# Design review: a minibinder against a cysteine hydrolase

The target was a cysteine hydrolase from the Terrabacteria group, possibly a single domain of it.

Target sequence: MSQSTALLVIDVQVGLFMEPNPVYDGAAVVARIQRLIERARQAGVRVVFIQDNDVGPLDSPAWQVHPALDLLPNDLFMRKPYGDAFYQTSLHTALAARNIHHLVITGCKTDMCVDVTSRRAVSLGYDVTLIGDGHTTTDNQFLTAAQSIAYYNAVLDGFGLEDGFGSGEHSITIRTTDEIQL

Starting binder: MLEELKKKLQKMDHKEFREEYVAFLDLYFDAMANPEDYTEEEIKEIKEEAAVYAEVRKEKVLKEQ

Computed backbone of the complex, before any changes:
């Protein structure tokens, strides 16, 4: 019955963990994502790895999904040319073919691909659970990475509800890895 | 040398391969961040080894249908 859920692992790629500007708290975030992947598989939840072509040349070491994440043949793999994982990809078609209506979202970067994909998923008719301790980013000119993570967890919670200019049919909910039930 | 590494990695089960790749990643990150601690030949070899790990990982994922 939980087969209507998929776990998205957005852009957890080697290049984002390398100097000079690695993502904040990357080792801990990757470890939490791997444990969530294991739980998802035990619950029969489909795991989807998404890789951004801008992280590095195709098939290069930097472009690879972080090696601490376990990849299996039955997982889904999507390459994306842009920040929105649905834009110019087969992601929506692949999820719809599997009757998936709920997305559990993790990955990189909080204020980029994670943000845009999470919001777009609601517009496409998905309910979204964003894993609040399962995404990360880097500092920018205004905020530290930690501040950005906290800010987006606050701002995205409830996105899609009627009081936030949505229809109220679908929304984003924030849960930690410990809170989510698969 | 690369061929021998590839054969070794191909024979590993899924769990062993993942642990080896993660361990190799520590070396790769150090070499890319601190290239002055390595010779040019060492950097070249490490980059070539990284490509072998990536290749074998792709094979292992595609082999299991």
């Amino acid at each position: 019955m939980s087969q209507s859920t998929a776990l998205l692992v957005i852009d957890v790629q080697v290049g984002l963990f390398m100097e000079p500007n690695p993502v904040y708290d990357g080792a801990a975030v990757v470890a939490r994502i791997q444990r969530l992947i294991e739980r998802a598989r035990q619950a029969g939840v489909r795991v989807v790895f998404i890789q951004d072509n801008d992280v590095g040349p195709l098939d290069s070491p930097a472009w690879q999904v972080h090696p601490a994440l376990d990849l299996l043949p039955n997982d889904l793999f999507m390459r994306k040319p842009y920040g929105d994982a649905f834009y110019q990809t087969s992601l929506h078609t692949a999820l719809a073919a599997r009757n998936i209506h709920h997305l559990v979202i993790t990955g990189c970067k909080t204020d980029m691909c994670v943000d845009v994909t999470s919001r777009r998923a609601v517009s496409l008719g998905y309910d979204v659970t964003l894993i609040g301790d399962g995404h990360t980013t880097t500092d920018n000119q205004f905020l530290t990475a930690a501040q950005s993570i906290a800010y987006y967890n606050a701002v995205l919670d409830g996105f899609g509800l009627e009081d936030g200019f949505g229809s109220g049919e679908h929304s984003i909910t924030i849960r930690t890895t410990d809170e989510i039930q698969l | 040398m690369l061929e021998e590494l590839k054969k070794k990695l191909q024979k590993m089960d899924h769990k062993e391969f993942r642990e080896e790749y993660v361990a190799f990643l520590d070396l790769y990150f150090d070499a890319m961040a601190n290239p002055e601690d390595y010779t040019e030949e060492e950097i070249k070899e490490i980059k070539e080894e990284a490509a072998v790990y990536a290749e074998v990982r792709k094979e292992k994922v595609l082999k299991e249908q």

Every structure and binding outcome here came from prediction, and none was measured.

## The binder's C-terminal end and the target loop at D70–P73

In trial 1, introducing E to Q at position 64 sharply decreased the binder's predicted affinity. The glutamate, in the binder's terminal loop, had rested against target P73. The replacement removed a charge without much changing size, but the variant could not be placed reliably, so contacts did not explain the loss. The starting design remained the reference, the best design so far.

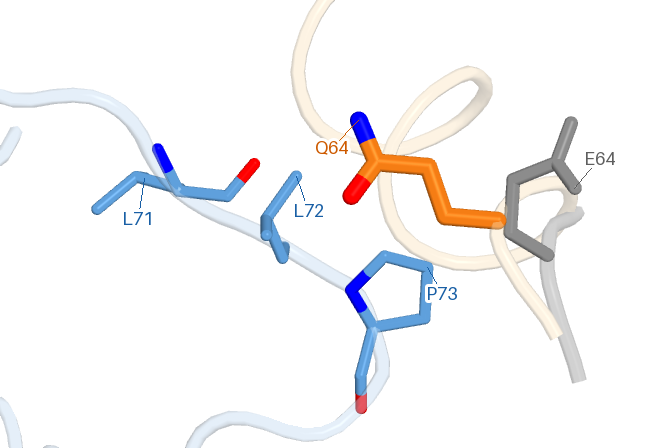
E to Q at position 64, overlaid on the earlier pose, with the old side chain gray, the new one orange and target L71, L72 and P73 blue. The close-ups each come from a single predicted structure, whose polar contacts are dashed; only those that persist from model to model count as bonds in the text.

In trial 2, K to R at position 60 greatly reduced predicted binding. The lysine, on binder helix 3, had only grazed target P73. Although arginine preserved the charge, no dependable pose emerged and the cause remained unclear.

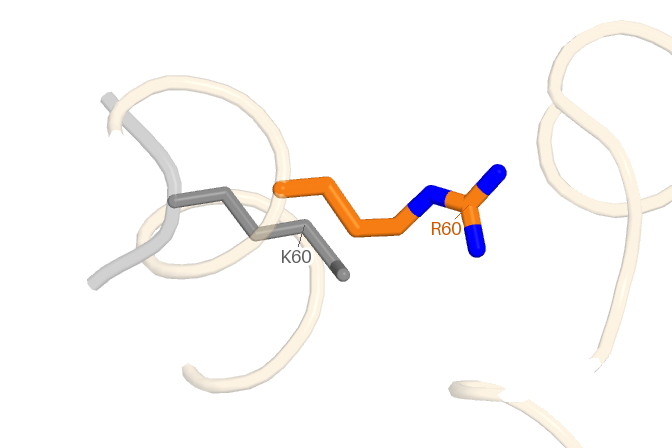
K to R at position 60, with no target residue near enough to draw.

Trial 3, H to R at position 14, made the binder bind better in the prediction. On helix 2, the histidine had hydrogen-bonded to target D70 and the backbone of L71 while touching L72. Arginine gave up the backbone bond, kept the L72 contact and formed a salt bridge with D70, as did binder R18. Positive charge beside the acidic residue probably helped, and this variant became the reference.

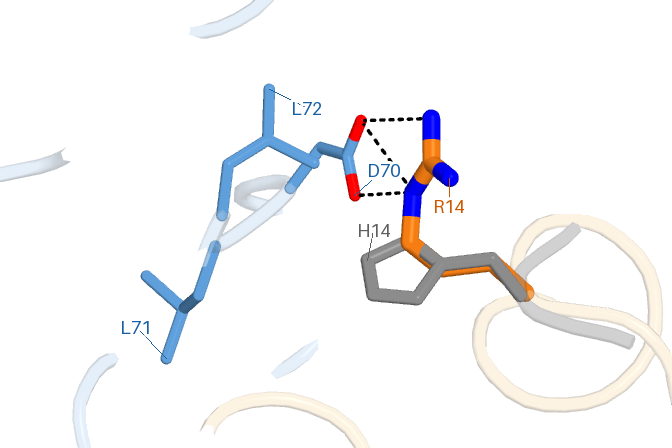
H to R at position 14, beside target D70, L71 and L72.

The trial 4 variant, E to Q at position 64, was expected to bind about as well as the new reference. Here the glutamate had no consistent target contact, whereas glutamine lay against target P73. That contact brought no evident benefit, and the replacement was not kept.

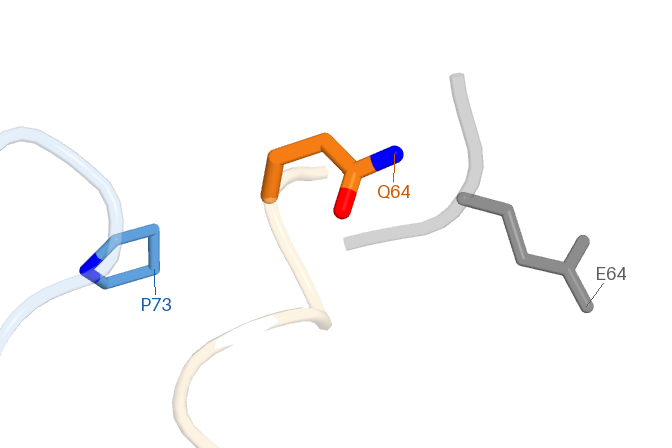
E to Q at position 64 near target P73, with the old binder overlaid on the new pose.

## The binder's helices against target E19 and D59–L71

In trial 5, introducing A to G at position 50 decreased predicted affinity. The alanine on helix 3 had sat against target P61, which glycine scarcely reached. Losing the methyl group probably cost a small nonpolar contact, and glycine may also have loosened the helix.

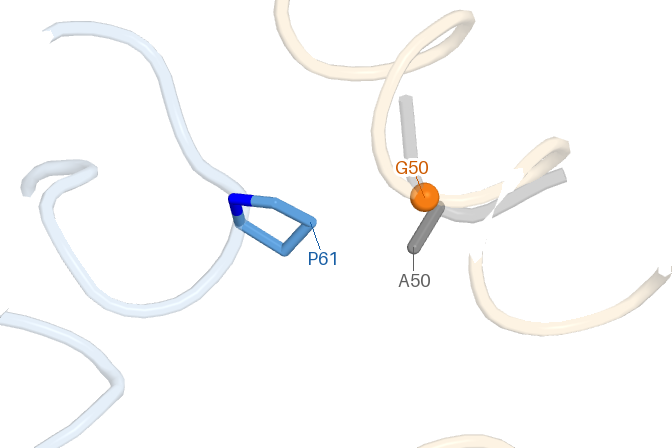
A to G at position 50, opposite target P61.

In trial 6, R to Q at position 18 together with A to L at position 54 greatly reduced modelled binding. Binder R18, on helix 2, had bonded to the backbone of target A68 and paired with D70. Binder A54, on helix 3, had touched target Q64. The variant gave no trustworthy pose, and the lost charge could not be separated from the added bulk.

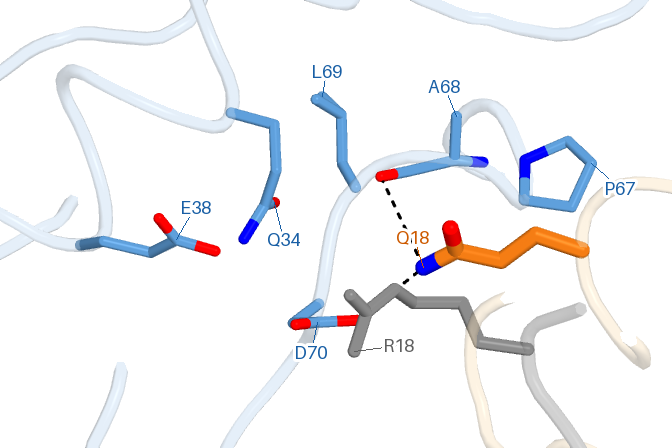
R to Q at position 18, with target residues including P67, A68, L69 and D70.

Trial 7 combined R to Q at position 57 with K to R at position 58, making predicted binding far worse. From helix 3, R57 had hydrogen-bonded to the backbones of target V65, H66 and L69, but the shorter glutamine retained only the contact with L71. At binder position 58, a salt bridge to target D59 gave way to packing and a bond to its backbone. Losing the R57 bonds was a plausible cause, though neither replacement was tested alone.

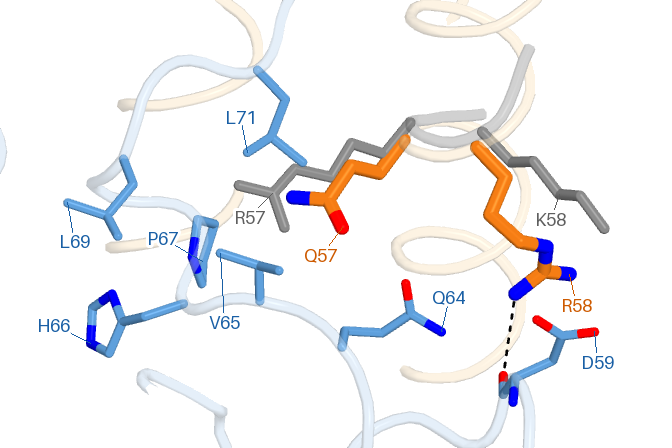
R to Q at position 57 and K to R at position 58, with target residues including D59, V65, H66, L69 and L71.

The trial 8 variant, A to I at position 33, was expected to bind far less tightly than the reference. Either side chain met target E19 from helix 2. With isoleucine, however, binder Y28 and M32 lost target M18, and binder F29 lost target F17. The larger, branched residue may have pushed this end of the helix off the nonpolar patch.

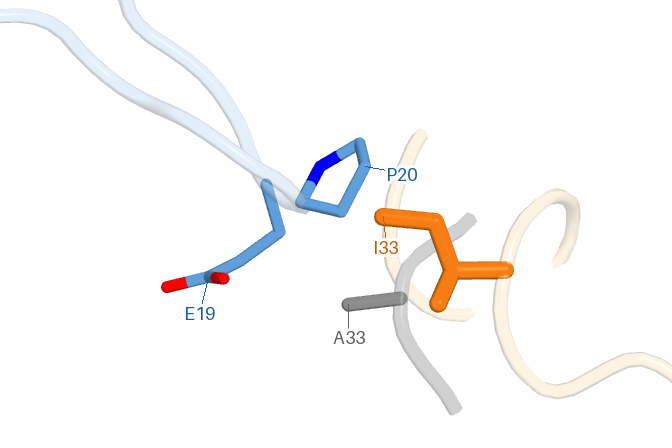
A to I at position 33, beside target E19 and P20.

In trial 9, introducing A to Y at position 51 increased predicted affinity. Alanine had only brushed target P61 from helix 3, while tyrosine lay against both S60 and P61. Aromatic rings often pack well against proline, which may explain the gain. Elsewhere, binder E64 regained target P73, and binder R18 lost its packing against A68 and its salt bridge to D70. The design carrying R14 and Y51 became the reference.

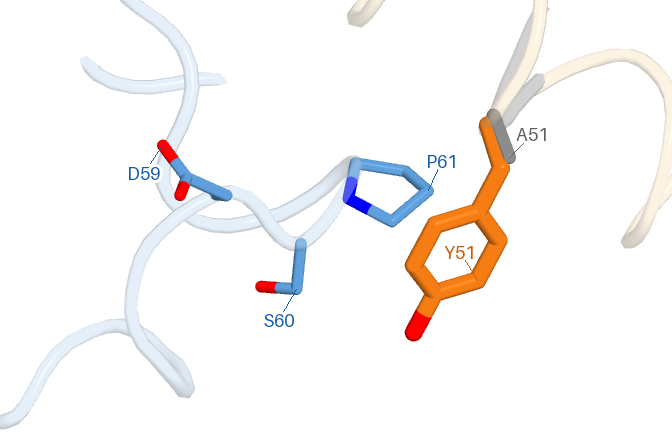
A to Y at position 51, with target D59, S60 and P61.

## Helix 3 and the terminal loop

In trial 10, E to Q at position 64 left modelled binding essentially unaltered. Both side chains leaned on target P73, suggesting that the charge mattered little in this design. The reference kept its glutamate.

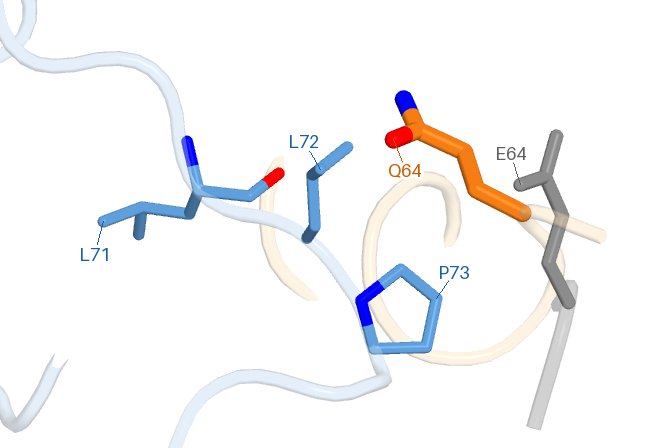
E to Q at position 64 near target L71, L72 and P73, with the old binder overlaid on the new pose.

Trial 11, A to R at position 54, made predicted binding far worse. Arginine kept the contact with target Q64 and added a bond to the backbone of D59. Other contacts appeared too, including the salt bridge from binder R18 to target D70. However, R18 lost its bond to the A68 backbone, and binder L25 lost target V14 and H66. Accommodating the long side chain may have disturbed how helix 2 sat.

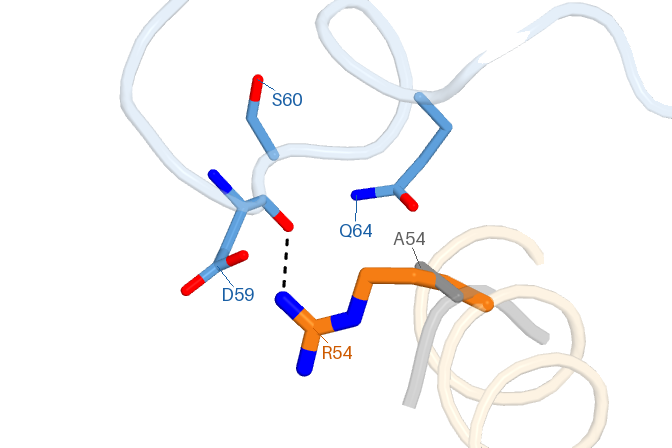
A to R at position 54, among target D59, S60 and Q64.

The trial 12 variant, with A to P at position 54 and R to Y at position 57, was expected to bind much less tightly than the reference. Proline still touched target Q64, but it tends to distort helices. Tyrosine bonded to the backbones of target L69 and L71 without reproducing arginine's bonds to V65 and H66. Binder L25 also lost target H66, and binder Y28 lost target P61. Either replacement, or both, could have been responsible.

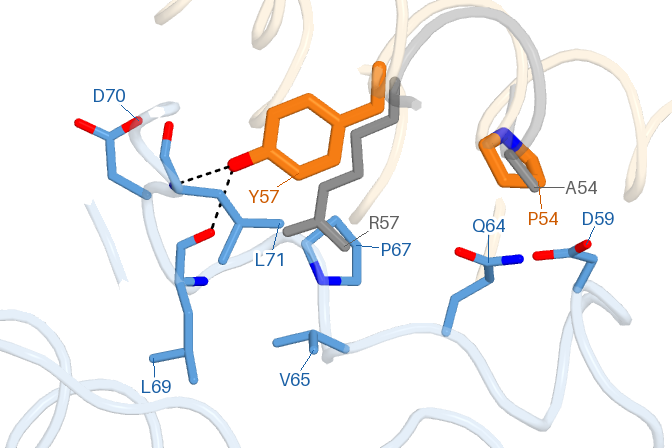
A to P at position 54 and R to Y at position 57, with target residues including Q64, V65, L69 and L71.

In trial 13, introducing Y to D at position 51 decreased computed affinity. The short, charged aspartate lost target S60 and hardly reached P61. Alanine had made similarly little contact, which supported the inference that tyrosine helped by covering these residues.

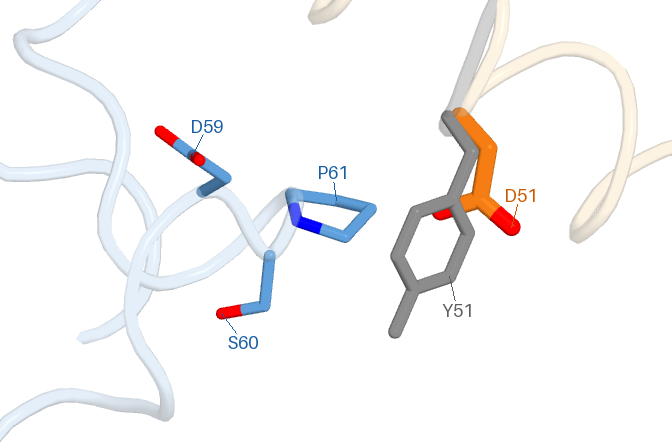
Y to D at position 51, facing target D59, S60 and P61.

## Helix 2 and the terminal loop

In trial 14, F to L at position 29 together with E to Q at position 64 boosted predicted binding. Phenylalanine had touched target V14, F17 and M18, whereas leucine touched only M18, and binder position 64 lost its steady contact with target P73. Glutamine alone had been neutral on the same reference in trial 10, which pointed to leucine or to the combination. The reduced contacts did not explain the gain. Both replacements entered the reference.

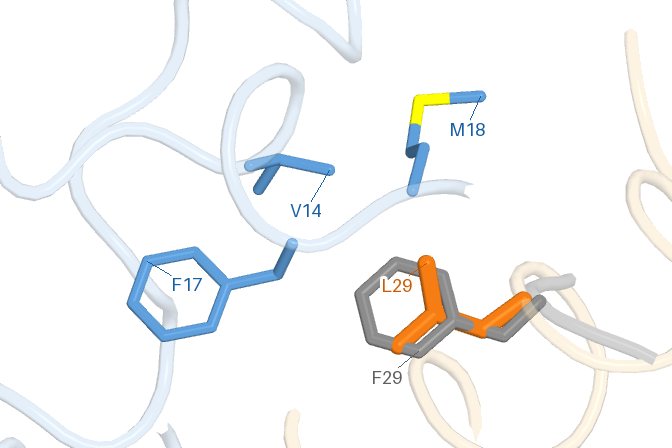
F to L at position 29, with target V14, F17 and M18.

Trial 15, R to F at position 14, made modelled binding worse. In this reference, arginine rested on target L72 and no longer showed its salt bridge to D70. Phenylalanine lost L72 and only skimmed L71. Since histidine had also fared worse than arginine, a flexible, positive side chain seemed to suit this site better than a ring.

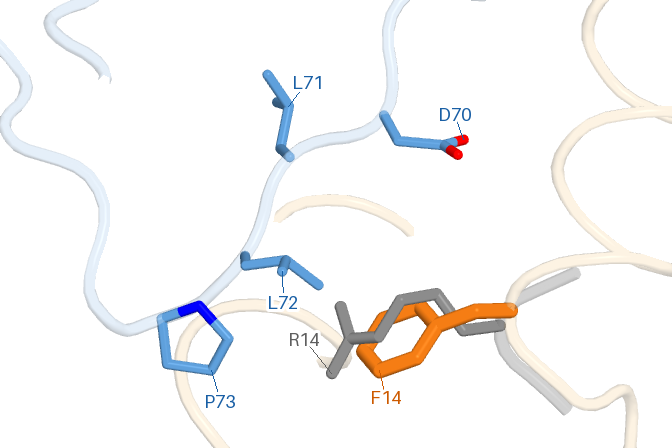
R to F at position 14, alongside target D70, L71, L72 and P73.

The trial 16 variant, R to G at position 18, was expected to bind far less tightly than the reference. Arginine had bonded to the backbone of target A68 and lain against D70, and without it no reliable pose was found. Removing those contacts, weakening the helix, or both could have caused the loss.

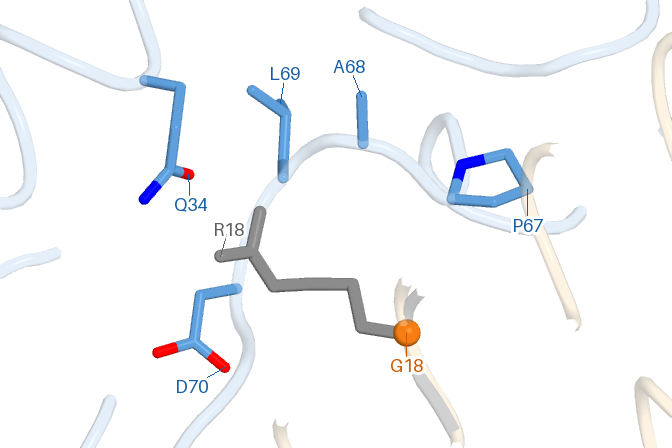
R to G at position 18, overlaid on the earlier pose, with target Q34 and P67 through D70.

## The whole interface

The best design came from trial 14 and was predicted to bind far better than the start. It carried H to R at position 14, F to L at 29, A to Y at 51 and E to Q at 64.

Final binder: MLEELKKKLQKMDRKEFREEYVAFLDLYLDAMANPEDYTEEEIKEIKEEAYVYAEVRKEKVLKQQ

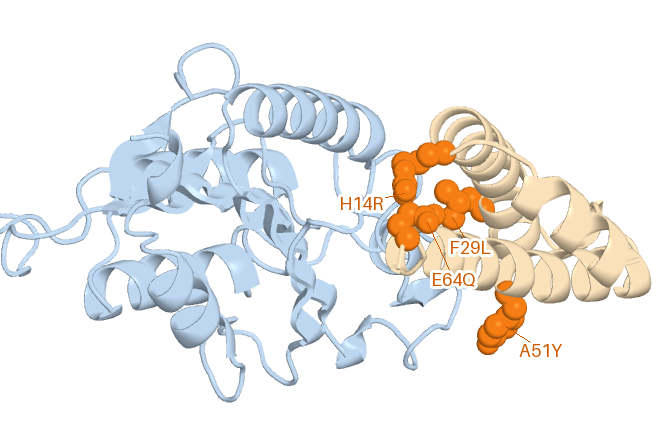
The final complex, with the target pale blue, the binder pale orange and side chains that differ from the start as orange spheres.

The predictions favored arginines along the target's V65–L72 stretch: binder R14 beside L72, R18 at A68 and D70, and R57 bonded to the backbones of V65, H66 and L69. Evidence for R57, and for binder K58 paired with target D59, came only from double replacements. Around target P61, they favored alanine at binder position 50 and tyrosine at 51. Leucine at binder position 29 suited target M18, at least alongside glutamine at 64. Binder Y21, V22, L25, Y28, M32 and V61 supplied further, largely nonpolar packing but were never varied.

The predictions disfavored glycine at binder positions 18 and 50, phenylalanine at 14, aspartate at 51 and, in the starting design, arginine at 60. Glutamine at 64 never helped alone. Positions 33 and 54 did best as small alanines, since every variant with a larger residue there fared far worse.